User: An exposed leucine stands out in a largely polar site on the HTH psq-type domain-containing protein from Bastillevirinae.

Target: MREKHGMTGSRLYNIYRNMNQRCHNPKNTSFNKYGDKGIEVCTEWRNSPTAFMDWALDNGYSDKLTIDRVDPLDGYHPSNCRWIPLEENSRRASAGRKLVKGGKTPKLVNYNGKSQSMRDWADEFGIPYKTLHQRVRRHNGVIEEAFSILNKKERR

Starting minibinder: MKTIELEEVLDGITFKAYYDGNYIQIFAYEDGEFLEFSEFPAAFIDELIEALSEALEEDEYDPADLTAMRAKRILFRRLRREIRR

Co-folded model of the target and the binder:
Amino acid sequence: MREKHGMTGSRLYNIYRNMNQRCHNPKNTSFNKYGDKGIEVCTEWRNSPTAFMDWALDNGYSDKLTIDRVDPLDGYHPSNCRWIPLEENSRRASAGRKLVKGGKTPKLVNYNGKSQSMRDWADEFGIPYKTLHQRVRRHNGVIEEAFSILNKKERR
Amino acid sequence: MKTIELEEVLDGITFKAYYDGNYIQIFAYEDGEFLEFSEFPAAFIDELIEALSEALEEDEYDPADLTAMRAKRILFRRLRREIRR
Repeated sequence: MREKHGMTGSRLYNIYRNMNQRCHNPKNTSFNKYGDKGIEVCTEWRNSPTAFMDWALDNGYSDKLTIDRVDPLDGYHPSNCRWIPLEENSRRASAGRKLVKGGKTPKLVNYNGKSQSMRDWADEFGIPYKTLHQRVRRHNGVIEEAFSILNKKERR
Repeated sequence: MKTIELEEVLDGITFKAYYDGNYIQIFAYEDGEFLEFSEFPAAFIDELIEALSEALEEDEYDPADLTAMRAKRILFRRLRREIRR
């Protein structure tokens, strides 16, 4: 590796590493949005960091840009990738929510012999998810306490 | 020209944050192995903290996602404090 490239070279390599992780490592927090949906890195790039980095430098990379797929249903390959400003990506994803959120695998909550997501429980109780979530917090995470009054379906 | 480096360890995952005056980079490692690289405009730091706070209240996430969001929120709050003083 080159010694002098702690900025551009290292950042571009980190973009490369993360691109492969989101497509091919189930532990990456974005895998549910990429690899699980069949989004792949093309074989040439996956097998060669140099091929990716040469393409990036020849196709407009600079340290203020990030990689974007033109067709979000297709994978990472030279004809489907471009470099866009990081700030523009944030605007498209509404004020940074997309930048900070990972993929979703619903956490299952056991109660009354059934195991389902908090959202499924909220639907069953007929209340908004946010209301149920706040109730659980008020009861210090103790599911039995938070759910017991709702399970009776008491309106009065 | 201010640069800041911070670290948080949560649920066995090490999160390292780097600030260069314009951008925030966050790296995640599990048992020394690279797991994730994220990058954020520092100008959005208030919006990022708010978005994380909302996400942690309103959305369902698996444990790894919750860990990452919690770590980022802690790191961004620490960074904001350092940047502004």

How do they meet?

Expert: Every structure and outcome here is computed, not measured. That leucine, target L86, meets binder Y23, E39 and P41. The binder's fourth strand also runs past target N14, N18 and the K27–T29 loop.

User: Binder L35 contacts target K27 and N28, E39 pairs with target R11, and E60 grazes target K104. Would L35A/E39S/E60Q bind more strongly or weakly?

Expert: Far more weakly, by prediction, with no reliable pose. Lost leucine packing or the missing salt bridge could be responsible.

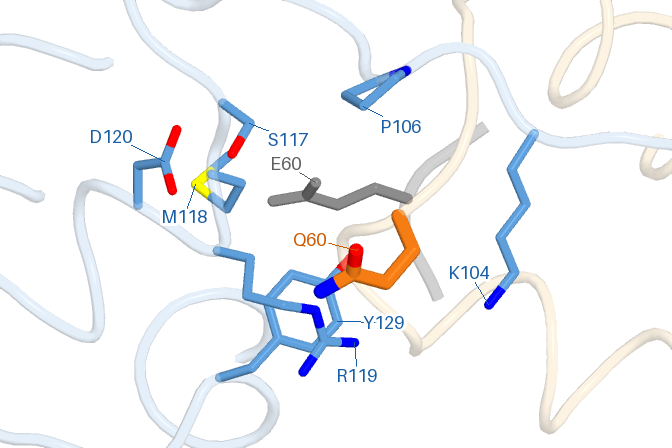
E60Q overlaid near target K104 and P106, with the old side chain gray, the new orange and target residues blue. The close-ups each come from a single predicted structure, whose polar contacts are dashed; the discussion ignores those that don't recur across predictions.

User: Binder F40 rests on target L99, while A51 has no steady contact. Does F40Y/A51D make a better or worse binder?

Expert: A better one, as modelled, and it becomes the parent for further mutations. The binder shifts, Y40 grazes target L86, and D51 meets target R97. An acid plausibly suits that basic stretch, though neither mutation is isolated.

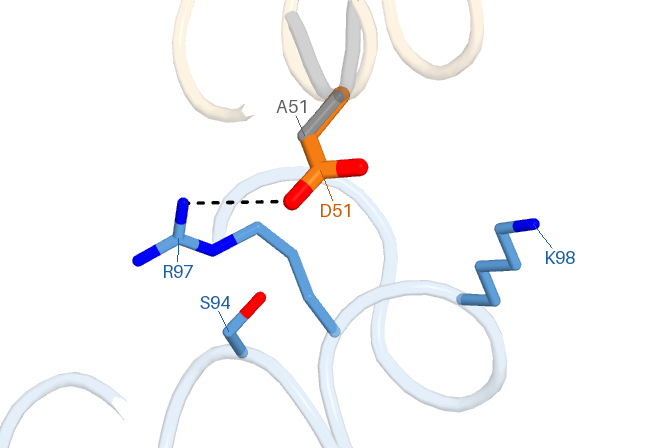
A51D with target S94, R97 and K98.

User: Binder E30 forms a salt bridge with target K27, and A55 brushes target K101. Does E30K/A55W help or harm?

Expert: It harms predicted binding. W55 lies against target K101, but the bridge and binder E36's packing on target T29 disappear, probably outweighing that gain.

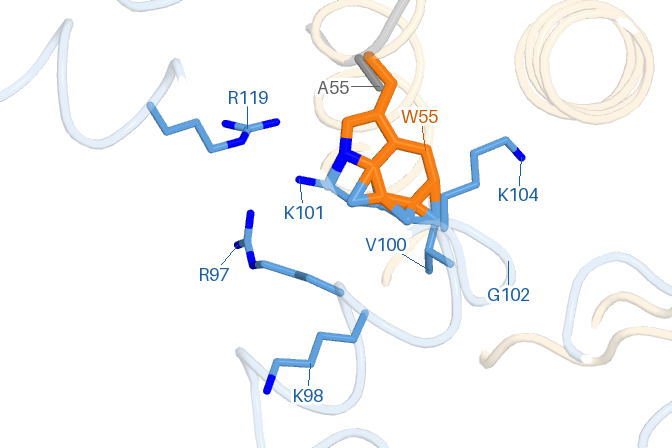
A55W with target V100 and K101.

User: Binder L35 leans on target K27, and E58 pairs with target K101. How does L35H/E58D compare with the parent?

Expert: It is predicted to bind far more weakly, without a dependable pose. Histidine may suit the lysine's hydrocarbon stem poorly, or aspartate may fall short of its partner.

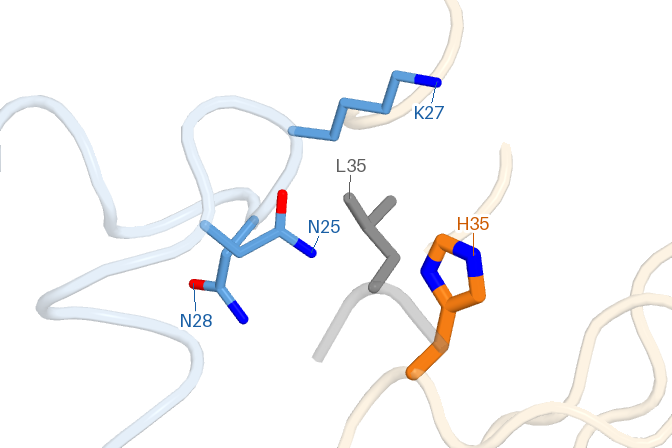
L35H with target N25, K27 and N28.

User: Binder Q25 grazes target R11, E39 pairs with it, and E54 lacks a steady partner. Is Q25E/E39D/E54I predicted to bind more strongly?

Expert: No, it appears comparable, so the parent stays. D39 keeps the salt bridge, suggesting either acid serves. I54 gains packing against target Y129, K130 and H133, without net benefit to the variant.

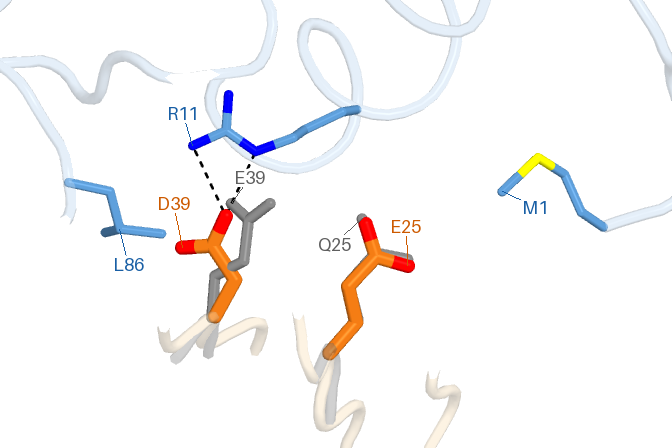
E39D and Q25E with target M1, R11 and L86.

User: Binder F34 covers target R17, N18 and Q21, and E36 hydrogen-bonds to target T29. Is binding preserved in F34H/E36P?

Expert: No, predicted binding falls sharply, leaving the pose uncertain. Histidine offers less hydrophobic surface, while proline removes the hydrogen-bonding side chain and may distort the strand.

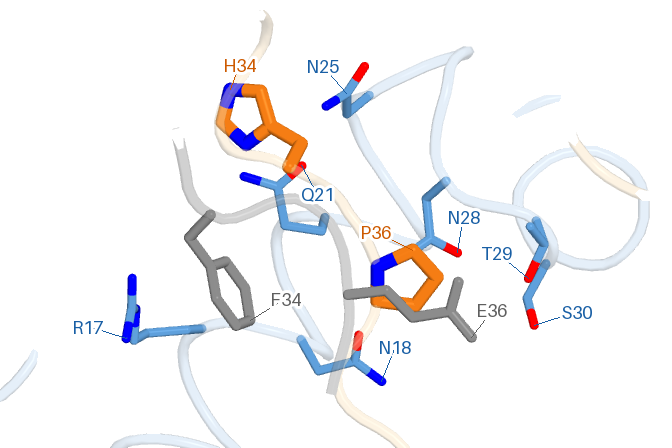
F34H/E36P overlaid near target R17, N18, Q21 and T29.

User: Binder F37 sits against target N14, I15 and N18. Would F37H be stronger or weaker?

Expert: Much weaker in the prediction, with no convincing placement. This helix face seems to need a hydrophobic ring, which polar histidine cannot supply.

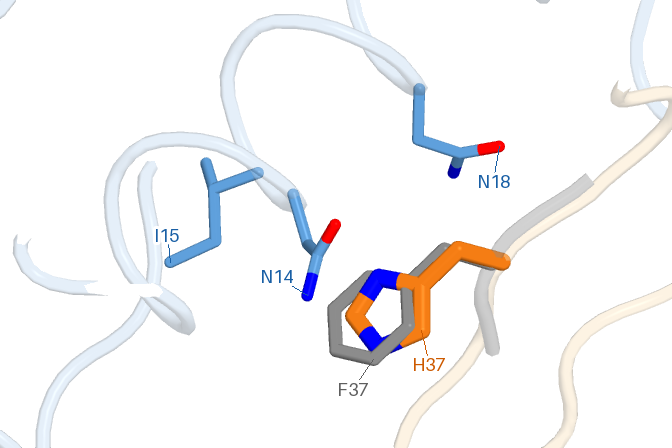
F37H overlaid near target N14, I15 and N18.

User: Binder loop residue D62 just reaches target H133. Is D62L better or worse?

Expert: Better, as computed, and it becomes the parent. L62 has no steady contact, so the benefit may be indirect: the binder shifts, its L52 meets target V100, and its R70 leaves the like charge of target K130.

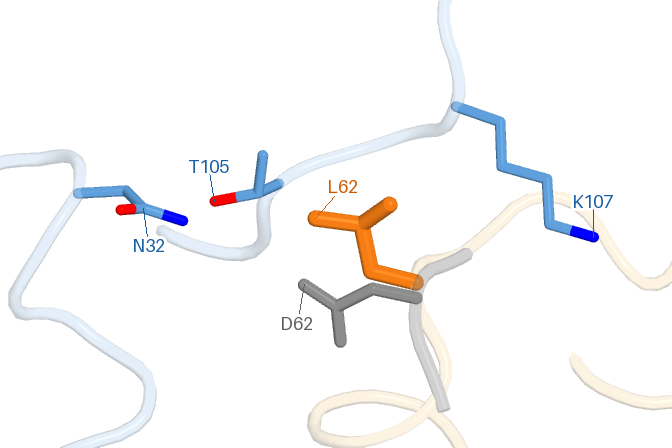
D62L with target N32, T105 and K107.

User: Binder P41 nestles against target L86 and E87, while D65 skims target T29 and K104. Does P41I/D65V help or harm?

Expert: It greatly harms modelled binding, and no trustworthy pose emerges. Isoleucine may not fit proline's compact space, or valine may unsettle the second helix.

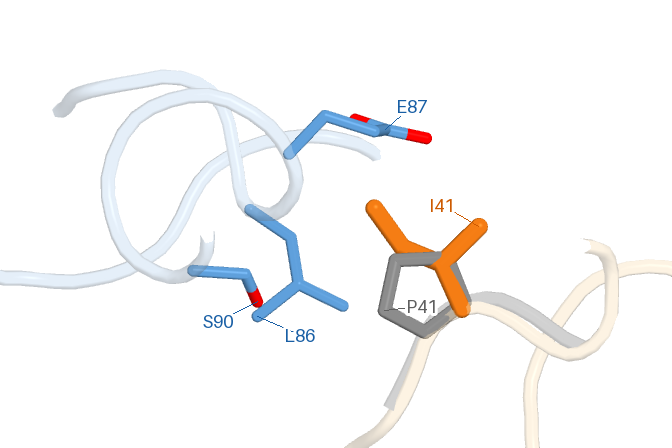
P41I overlaid near target L86, E87 and S90.

User: How does D65S, alone at that lightly touching position, compare with the parent?

Expert: Predicted binding is about the same, and it is not kept. S65 still brushes target T29, suggesting the acid is dispensable.

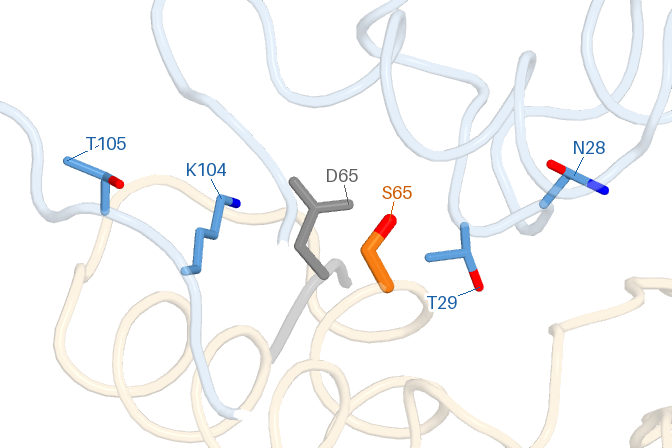
D65S with target T29 and K104.

User: Binder E36 bonds to target T29, D65 grazes it, and F44 rests on target S90. Is E36S/F44Y/D65H predicted to bind more strongly?

Expert: No, it appears weaker. Y44 retains its contact and H65 bonds to target T29's backbone, but S36 loses its hydrogen bond, possibly costing more than is gained.

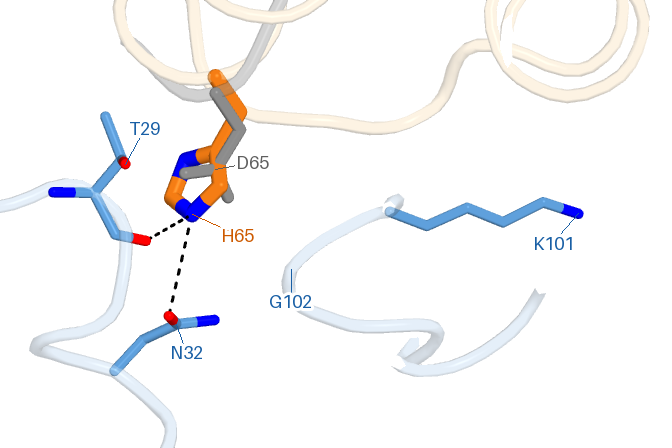
D65H with target T29 and N32.

User: Binder M69, on the second helix, has no steady contact. Is binding preserved in F44Y/D65H/M69Y?

Expert: Preserved and improved, by prediction, making this the parent. Y44 spans target S90 and R91, H65 bonds to the backbone of target P26 and N28, and Y69 presses against target T29. Binder E36 adds a bond to that threonine's backbone. A fuller grip on the loop may explain the gain, though no mutation earns sole credit.

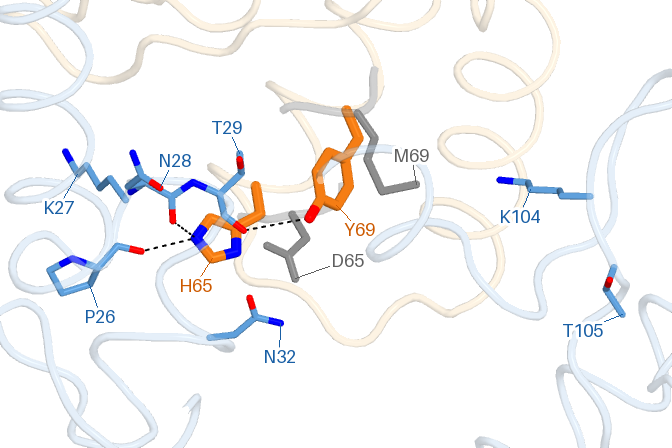
D65H and M69Y with target P26, N28 and T29.

User: Binder E36 now holds target T29 by side chain and backbone, A64 brushes target K27, and D11 lacks a partner. Would D11N/E36S/A64T be stronger or weaker?

Expert: Far weaker, as modelled. S36 only grazes target N18 and N28, while binder H65 loses its backbone partners and Y69 its packing, suggesting the loop grip loosens.

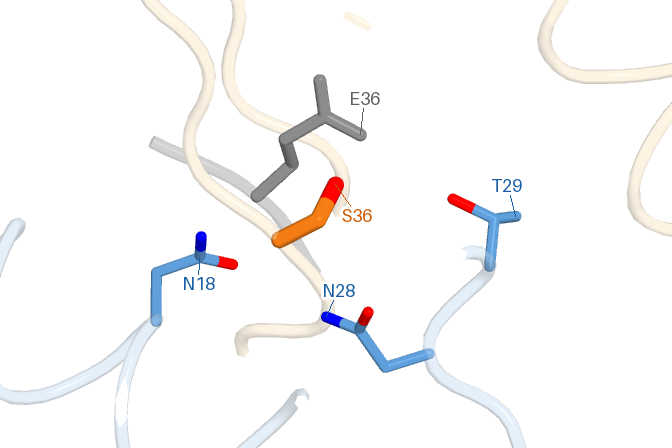
E36S with target N18, N28 and T29.

User: Does E36S alone, replacing that partner of target T29, make a better or worse binder?

Expert: A far worse one in the prediction. The same contacts vanish, so this mutation suffices for a large loss. Glutamate's reach probably positions the loop for binder H65 and Y69.

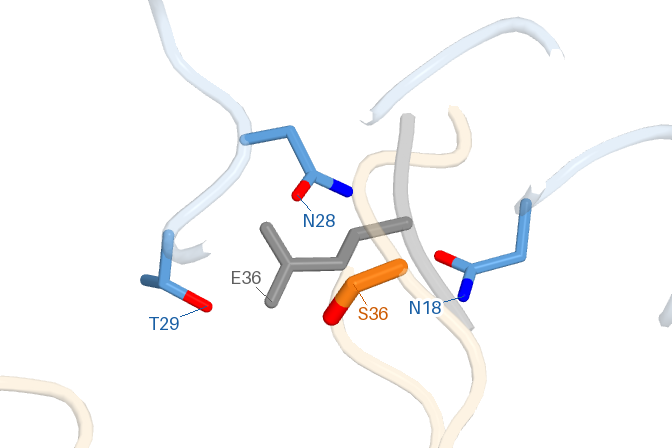
E36S beside target N18, N28 and T29.

User: Binder F37 covers target N14, I15 and N18, while D46 and E60 have no steady contacts. Does F37S/D46Y/E60D help or harm?

Expert: It severely harms expected binding. S37 keeps the backbone hydrogen bond to target N18 but loses the packing, and the loop grip loosens again. Alongside F37H, this suggests the phenyl ring matters.

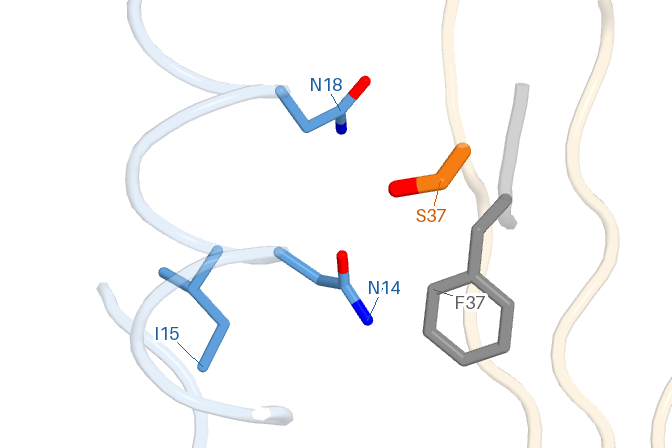
F37S with target N14, I15 and N18.

User: Binder A43 and R85 lack steady contacts, unlike E36 on target T29. How does E36S/A43S/R85Q compare with the parent?

Expert: It is predicted to bind more weakly. S36 again releases the threonine, the likely cause, while S43 and Q85 find no partners. The contacts do not clearly explain why the loss is milder than with E36S alone.

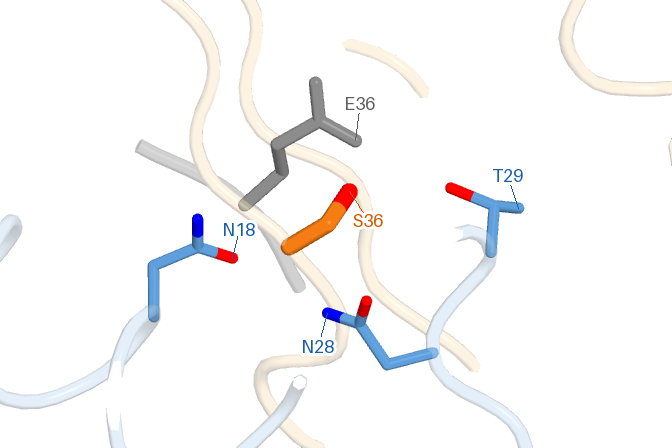
E36S near target N18, N28 and T29.

User: Binder E36 holds target T29, P41 meets target L86, E87 and S90, and E57's backbone bonds to target H133. Is binding preserved in E36G/P41V/E57R?

Expert: No, computed binding is greatly reduced. G36 loses the threonine, V41 keeps only target E87, and R57 disengages. Binder Y23 also loses its bond to target E87. Any of these losses could contribute.

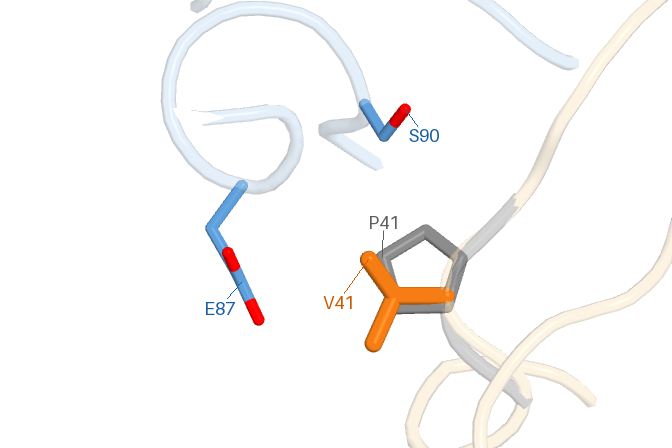
P41V with target E87 and S90.

User: Which design comes out best overall?

Expert: The one carrying F40Y/F44Y/A51D/D62L/D65H/M69Y, predicted to bind far better than the start, with a confidently modelled interface.

Final sequence: MKTIELEEVLDGITFKAYYDGNYIQIFAYEDGEFLEFSEYPAAYIDELIEDLSEALEEDEYLPAHLTAYRAKRILFRRLRREIRR

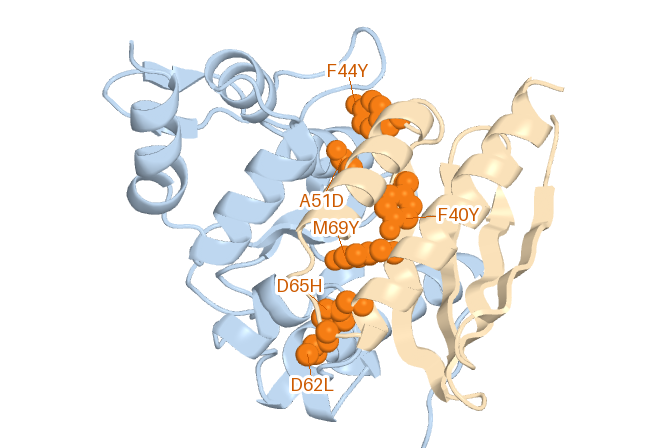
The final complex, with the target pale blue, the binder pale orange and mutated side chains as orange spheres.

User: What does this target want from a binder?

Expert: The predictions favor a fourth strand with hydrophobic F34 and F37 against the target's N14–Q21 helix, L35 on target K27, and long, acidic E36 reaching target T29. Single mutations support binder E36 and F37 most directly. Combined mutations suggest keeping acids at binder positions 30 and 39 opposite target K27 and R11, and compact P41 beside target L86.

Around that strand, they favor binder H65 and Y69 on the target's P26–T29 loop together with Y44 on target S90 and R91. The Y40/D51 pair and L62 are also favored, although none holds a steady contact in the final model. They disfavor shortening binder E36, making F37 polar, and adding peripheral contacts at the expense of the strand's existing ones.